# Fitting a minibinder to a BIG2 domain-containing protein

How can a helical binder cover exposed aromatic and aliphatic side chains on β-strands while also accommodating the charged residues around them? That is the problem posed by this site on a BIG2 domain-containing protein from Candidatus Marinimicrobia.

Target sequence: MKRLHSYILLCLFSFFAACDDKVEVSSLSRIQLVSAESILRPNQTTFFYARGYDKDGNRLDKIDVEWSSSDPNIADISSSGEVIAMIEGATEISASSNGISASKEIAVSNTRRKILSEMFTSST

Starting minibinder, 64 residues: SIIAYMRMIIAYRIIAYMRKNGINDKKLKSELNKEIWDLIYYYDEQGDDDKIKILLRQLVMLNQ

Co-folded model of the target and the binder:
């Protein structure tokens, strides 16, 4: 009788049902944003990094966040944290995970670097 | 760590060379991307935001 094959199949399904969901964001309490730049020109990019802390202030390893921009027409952000500036203005970049969020403002400007260069040459 | 700092400098020099010479080798870019992220996580553990910002700028340079 081949009753043993049915028990083997049930055991295999039990192995795949074992899941540990406490690893990712088990105690995430606060997010801090780090960015390379906070002022961009149109068509420039930057990257954001999200750092997580637990309720005791300990740094968490590698958190997964959802990125968003308050006005994607000014600058948008990818799922990898890459920001692409498009038109002049200001927008707020946000990261969220499990109801925890943080945000940081960035600006897009055409003229800032040119004005700075002229100020350097005239002030000495 | 001095070793991590040297890895950061080397990655920058390779990226700068690639940009100056128009090199778009996908395998090399993938390896550099992995290296830069490894260093970001290392300096995050150390709490060194200044190094993280430098490495984020290297990612920008790499993707252009």

All structures and outcomes here are computed predictions, untested by experiment. Each trial makes one substitution in the parent, meaning the best binder so far.

## Trial 1

Problem: What is the verdict on p.Leu56Phe: a help, a hindrance, or neither?

Solution: A predicted hindrance to binding. The parent's Leu56, on helix 3, nestles among target Val34, Ser35, Ala36, Phe47 and Tyr49. With phenylalanine, the binder cannot be placed reliably. The rigid ring may be too bulky for this spot, and leucine stays.

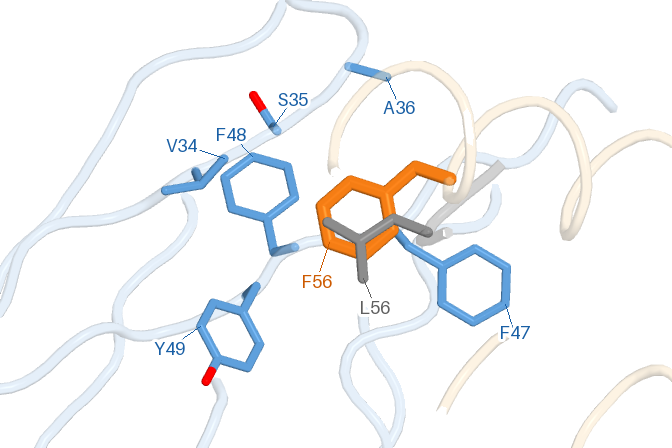
The p.Leu56Phe substitution, old side chain gray and new orange, with target Val34, Ser35, Ala36, Phe47, Phe48 and Tyr49 in blue. Each close-up shows one of several predicted models, with close polar atoms joined by dashes; the text goes by what most predictions agree on, which may be fewer bonds.

## Trial 2

Problem: Weaker or stronger: the binder with p.Val60Ile?

Solution: Weaker, by prediction, so valine stays. Binder Val60, on helix 3, rests against target Thr46, whereas the variant has no dependable docking position. Isoleucine adds just one carbon, which suggests little spare room here.

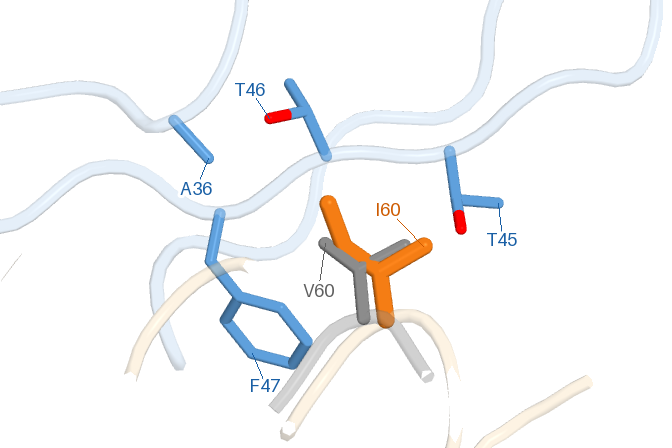
The p.Val60Ile substitution with target Ala36, Thr45, Thr46 and Phe47.

## Trial 3

Problem: If built, would the p.Asp44Glu variant beat the parent at binding?

Solution: Probably not; it is predicted to fall short and is dropped. Binder Asp44, on helix 2, packs against and hydrogen-bonds to target Tyr49, forms a salt bridge with target Arg51, and makes a backbone hydrogen bond with target Arg59. Glutamate leaves the binder's placement uncertain. Since the charge is unchanged, extra length is the likely difficulty.

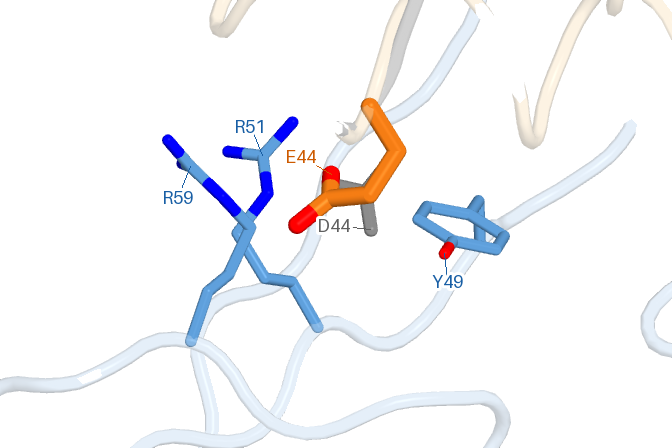
The p.Asp44Glu variant laid onto the parent's pose, with target Tyr49, Arg51 and Arg59.

## Trial 4

Problem: Would you expect p.Asp44Ser to loosen the binder's hold?

Solution: No, the predicted hold tightens, and this variant becomes the parent. The binder shifts, and Ser44 keeps both interactions with target Tyr49 while hydrogen-bonding to target Arg51 and Asp61. Aspartate's salt bridge and backbone bond are gone. A small, neutral hydroxyl may sit more comfortably between these oppositely charged neighbors.

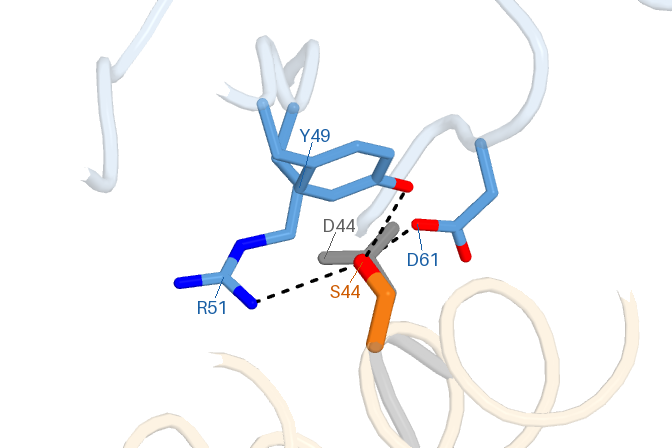
The p.Asp44Ser substitution, old binder laid onto the new pose, with target Tyr49, Arg51 and Asp61.

## Trial 5

Problem: Give me a call on p.Arg7Tyr: keep, cut, or indifferent?

Solution: Cut; predicted binding worsens. Binder Arg7, on helix 1, lies against target Phe15, while tyrosine meets target Leu12 instead. This exchange of nonpolar partners does not itself explain the loss.

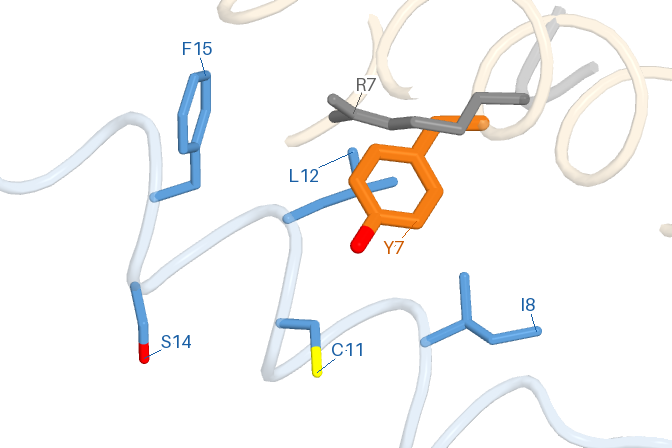
The p.Arg7Tyr substitution with target Ile8, Cys11, Leu12, Ser14 and Phe15.

## Trial 6

Problem: Is p.Asp49His a help, a hindrance, or neither for binding?

Solution: A large hindrance, as modelled, so aspartate stays. Binder Asp49, on helix 3, forms a salt bridge with target Arg51. With the bulkier, mostly neutral histidine, no convincing complex emerges, suggesting that this charge pair helps position the binder.

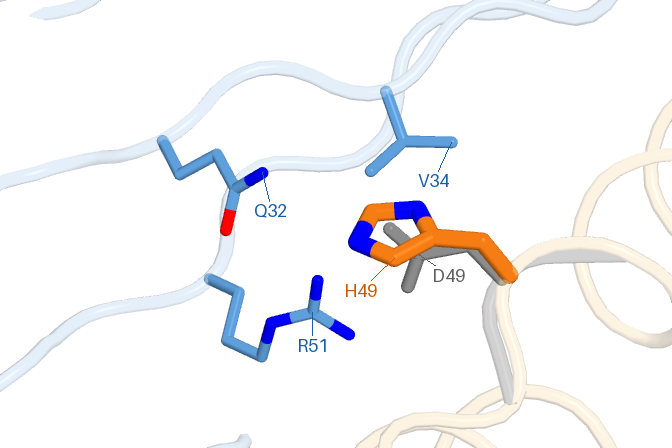
The p.Asp49His variant laid onto the parent's pose, with target Gln32, Val34 and Arg51.

## Trial 7

Problem: Weaker or stronger: the binder carrying p.Arg7Glu?

Solution: Weaker in the prediction. The binder moves, and its residue 7 trades target Phe15 for Phe13. Both tyrosine and glutamate fall short here, so arginine's reach or positive charge may matter, although it shows no salt bridge to the target. Arginine is retained.

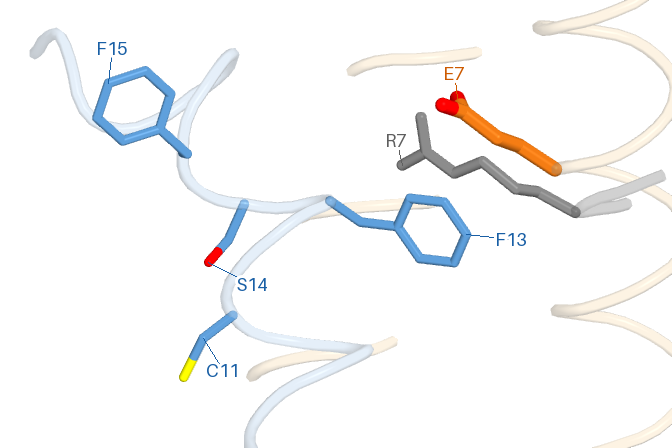
The p.Arg7Glu substitution with target Cys11, Phe13, Ser14 and Phe15.

## Trial 8

Problem: Assuming the p.Lys53His variant were built, would it outbind the parent?

Solution: Probably not; it is predicted to fall far short and is discarded. Binder Lys53, on helix 3, leans on target Val34, but the histidine variant finds no reliable seat. Lysine's flexible hydrocarbon stem may supply packing that a short polar ring cannot.

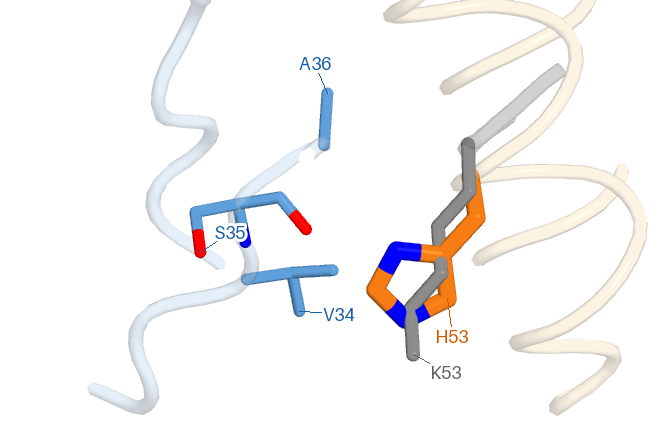
The p.Lys53His substitution with target Val34, Ser35 and Ala36.

## Trial 9

Problem: Would you expect p.Gln64Tyr to loosen the hold on the target?

Solution: Yes, the modelled hold loosens, so glutamine stays. Gln64, in the binder's terminal loop, only grazes target Thr45. Tyrosine finds no lasting partner and the binder shifts, though losing so faint a contact hardly explains the result.

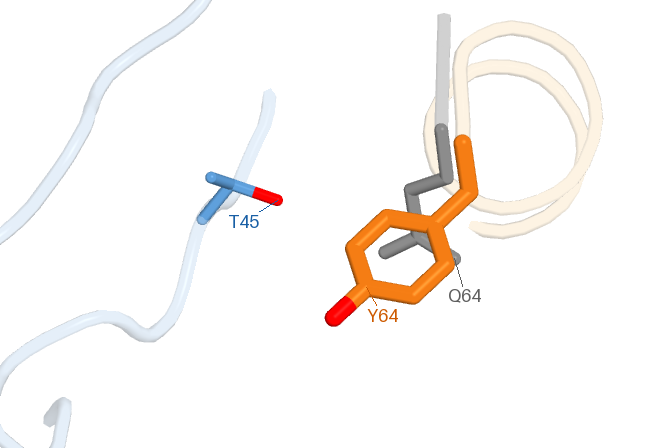
The p.Gln64Tyr substitution with target Thr45.

## Trial 10

Problem: What is your call on p.Trp37Tyr: keep, cut, or indifferent?

Solution: Keep; predicted binding improves, giving a new parent. Binder Trp37, on helix 2, presses against target Tyr49, whereas the smaller tyrosine just brushes target Phe47 and Ser80. As the binder shifts, its Ser44 gains a backbone hydrogen bond with target Arg59 and loses its packing and hydrogen bond with target Tyr49. The benefit may come from this reseating, as no single contact clearly accounts for it.

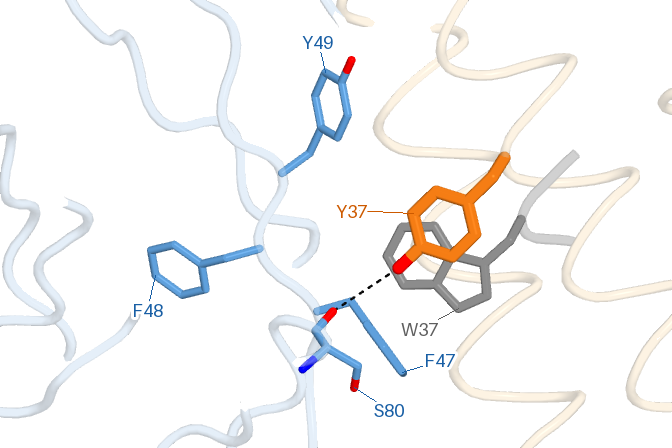
The p.Trp37Tyr substitution with target Phe47, Phe48, Tyr49 and Ser80.

## Trial 11

Problem: Could you give a verdict on p.Ile10Tyr: a help, a hindrance, or neither?

Solution: Neither, really; computed binding is about the same. Neither side chain at this helix 1 position touches the target consistently, and the parent stands.

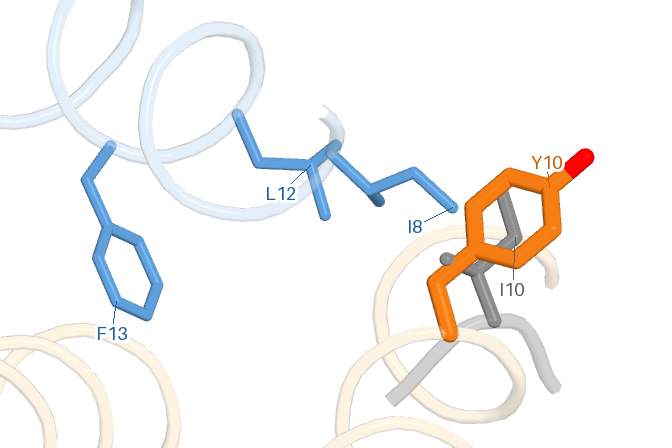
The p.Ile10Tyr substitution with target Ile8, Leu12 and Phe13.

## Trial 12

Problem: Weaker or stronger: the binder with p.Leu56Ser?

Solution: Far weaker, by prediction, so leucine stays. Binder Leu56 spans target Val34, Ser35, Ala36, Phe47 and Tyr49, and small, polar serine leaves no trustworthy pose. Alongside the phenylalanine result, this suggests a need for a medium-sized hydrophobic side chain.

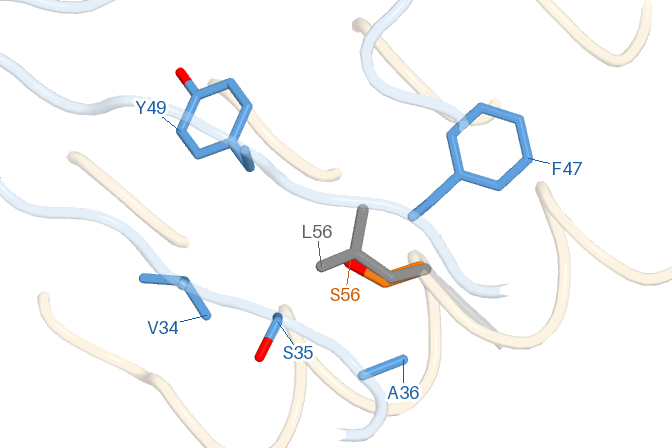
The p.Leu56Ser variant laid onto the parent's pose, with target Val34, Ser35, Ala36, Phe47 and Tyr49.

## Trial 13

Problem: If built, would the p.Glu45Lys variant beat the parent at binding?

Solution: Most likely yes, by prediction, and it becomes the parent. Binder Glu45, on helix 2, scarcely reaches target Arg59 and Asp61, while lysine forms a salt bridge with that aspartate. Turning like charges into an attractive pair plausibly explains the gain. Meanwhile, binder Ser44 regains its packing against target Tyr49 and loses its backbone bond with target Arg59.

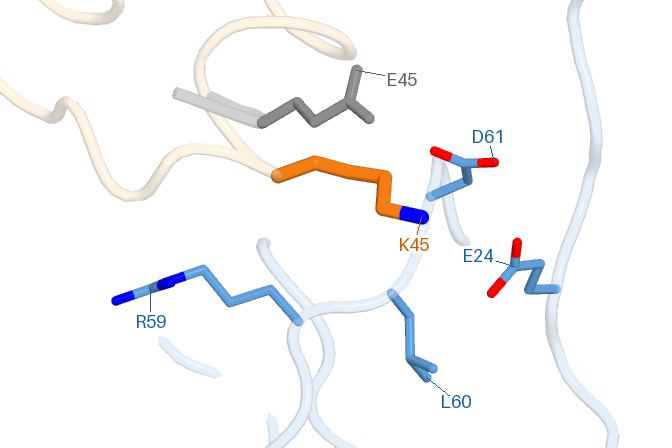
The p.Glu45Lys substitution with target Glu24, Arg59, Leu60 and Asp61.

## Trial 14

Problem: Would you expect p.Leu59Phe to loosen the binder's hold?

Solution: Yes, the predicted hold loosens greatly, and leucine remains. Binder Leu59, on helix 3, sits against target Phe47. Although two aromatic rings can stack, this variant cannot be docked with confidence, perhaps because the larger side chain crowds the interface.

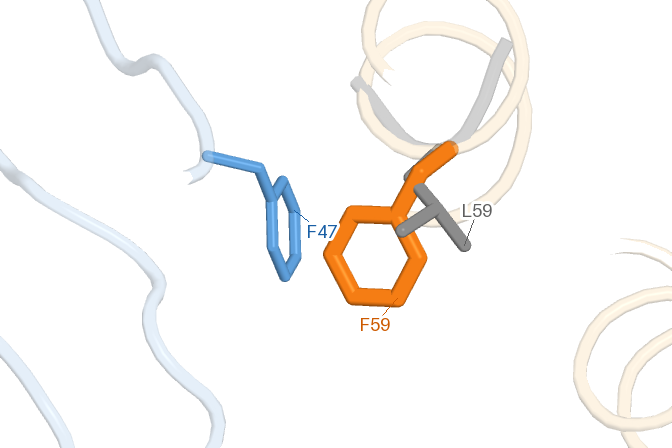
The p.Leu59Phe variant laid onto the parent's pose, with target Phe47.

## Trial 15

Problem: Give me a call on p.Asn63Lys: keep, cut, or indifferent?

Solution: Indifferent; predicted binding is essentially flat, so asparagine stays. Both side chains reach from helix 3 to lie against target Phe47, a contact that apparently tolerates added length and charge.

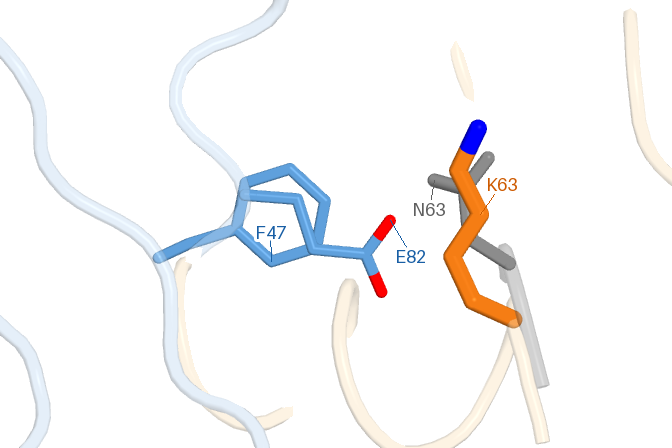
The p.Asn63Lys substitution with target Phe47 and Glu82.

## Trial 16

Problem: Is p.Ser44Lys a help, a hindrance, or neither?

Solution: A large hindrance to predicted binding, so serine stays. Binder Ser44 tucks against target Tyr49, while lysine leaves the complex poorly defined. With glutamate also unfavorable here, length seems a liability, and repulsion from target Arg51 may add to it.

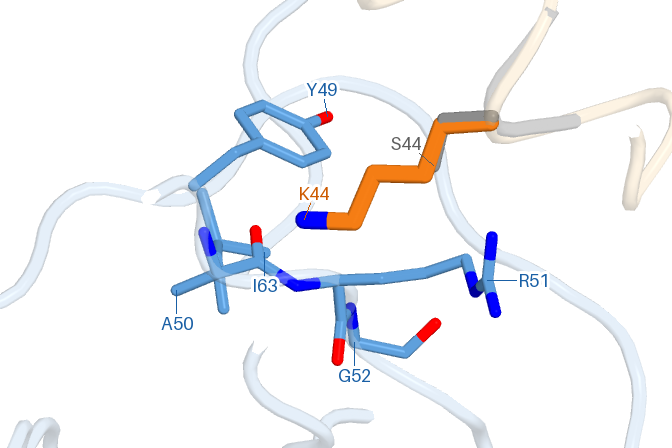
The p.Ser44Lys variant laid onto the parent's pose, with target Tyr49, Ala50, Arg51, Gly52 and Ile63.

## Trial 17

Problem: Weaker or stronger: the binder carrying p.Glu31Gln?

Solution: Neither, as modelled, and the parent is unchanged. This helix 2 position has no steady target partner with or without its charge. Elsewhere, a hydrogen bond that the parent's Tyr37 now makes to the backbone of target Ser80 disappears, at no evident cost.

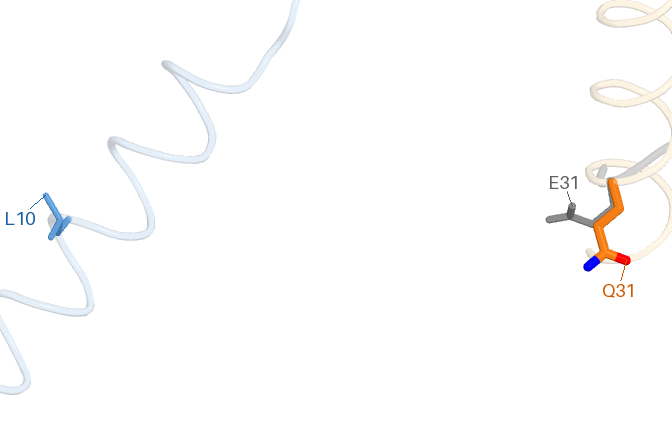
The p.Glu31Gln substitution with target Leu10.

## Trial 18

Problem: Assuming the p.Ile23Tyr variant were built, would it outbind the parent?

Solution: Probably not; they are predicted to be about even, so isoleucine stays. This binder loop position makes no persistent target contact in either form. The pose changes and binder Ser44 gains a hydrogen bond to target Tyr49, without a net benefit.

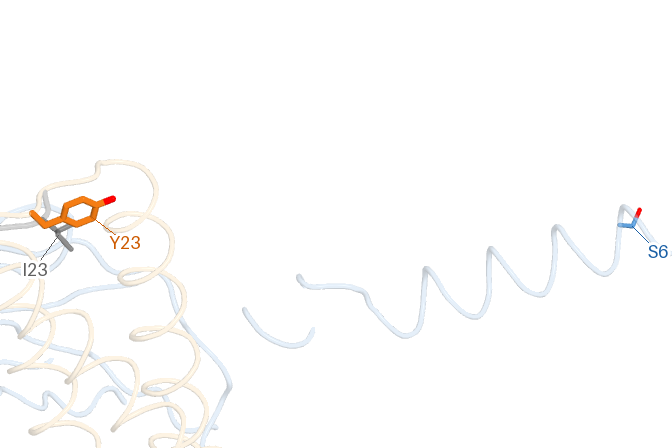
The p.Ile23Tyr substitution with target Ser6.

## What this target wants from a binder

The best design carries p.Asp44Ser, p.Trp37Tyr and p.Glu45Lys. It is predicted to bind far better than the starting design, with a confidently modelled interface.

Final sequence: SIIAYMRMIIAYRIIAYMRKNGINDKKLKSELNKEIYDLIYYYSKQGDDDKIKILLRQLVMLNQ

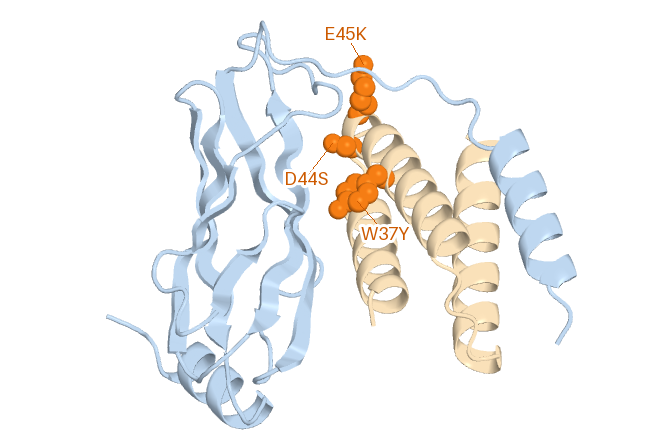
The whole final complex, target pale blue and binder pale orange, with side chains that differ from the start as orange spheres.

The predictions favor closely fitted aliphatic packing from binder helix 3: Leu56 amid target Val34, Phe47 and Tyr49, Leu59 on target Phe47, Val60 on target Thr46, and Lys53 on target Val34. Binder Ile40, Tyr41 and Ile52 also cover target Tyr49, though no trial probes them.

Around this patch they favor complementary charges, with binder Asp49 facing target Arg51 and binder Lys45 facing target Asp61. Binder Arg57, never varied, pairs with target Glu37. On binder helix 2, they prefer small, polar serine at 44 and tyrosine over tryptophan at 37.

Binder positions 10, 23, 31 and 63 tolerate the substitutions tried, while Arg7 and Gln64 outperform their replacements for unclear reasons. Above all, the predictions argue against extra bulk at 56, 59 or 60, a small polar residue at 56, long side chains at 44, and histidine at 49 or 53.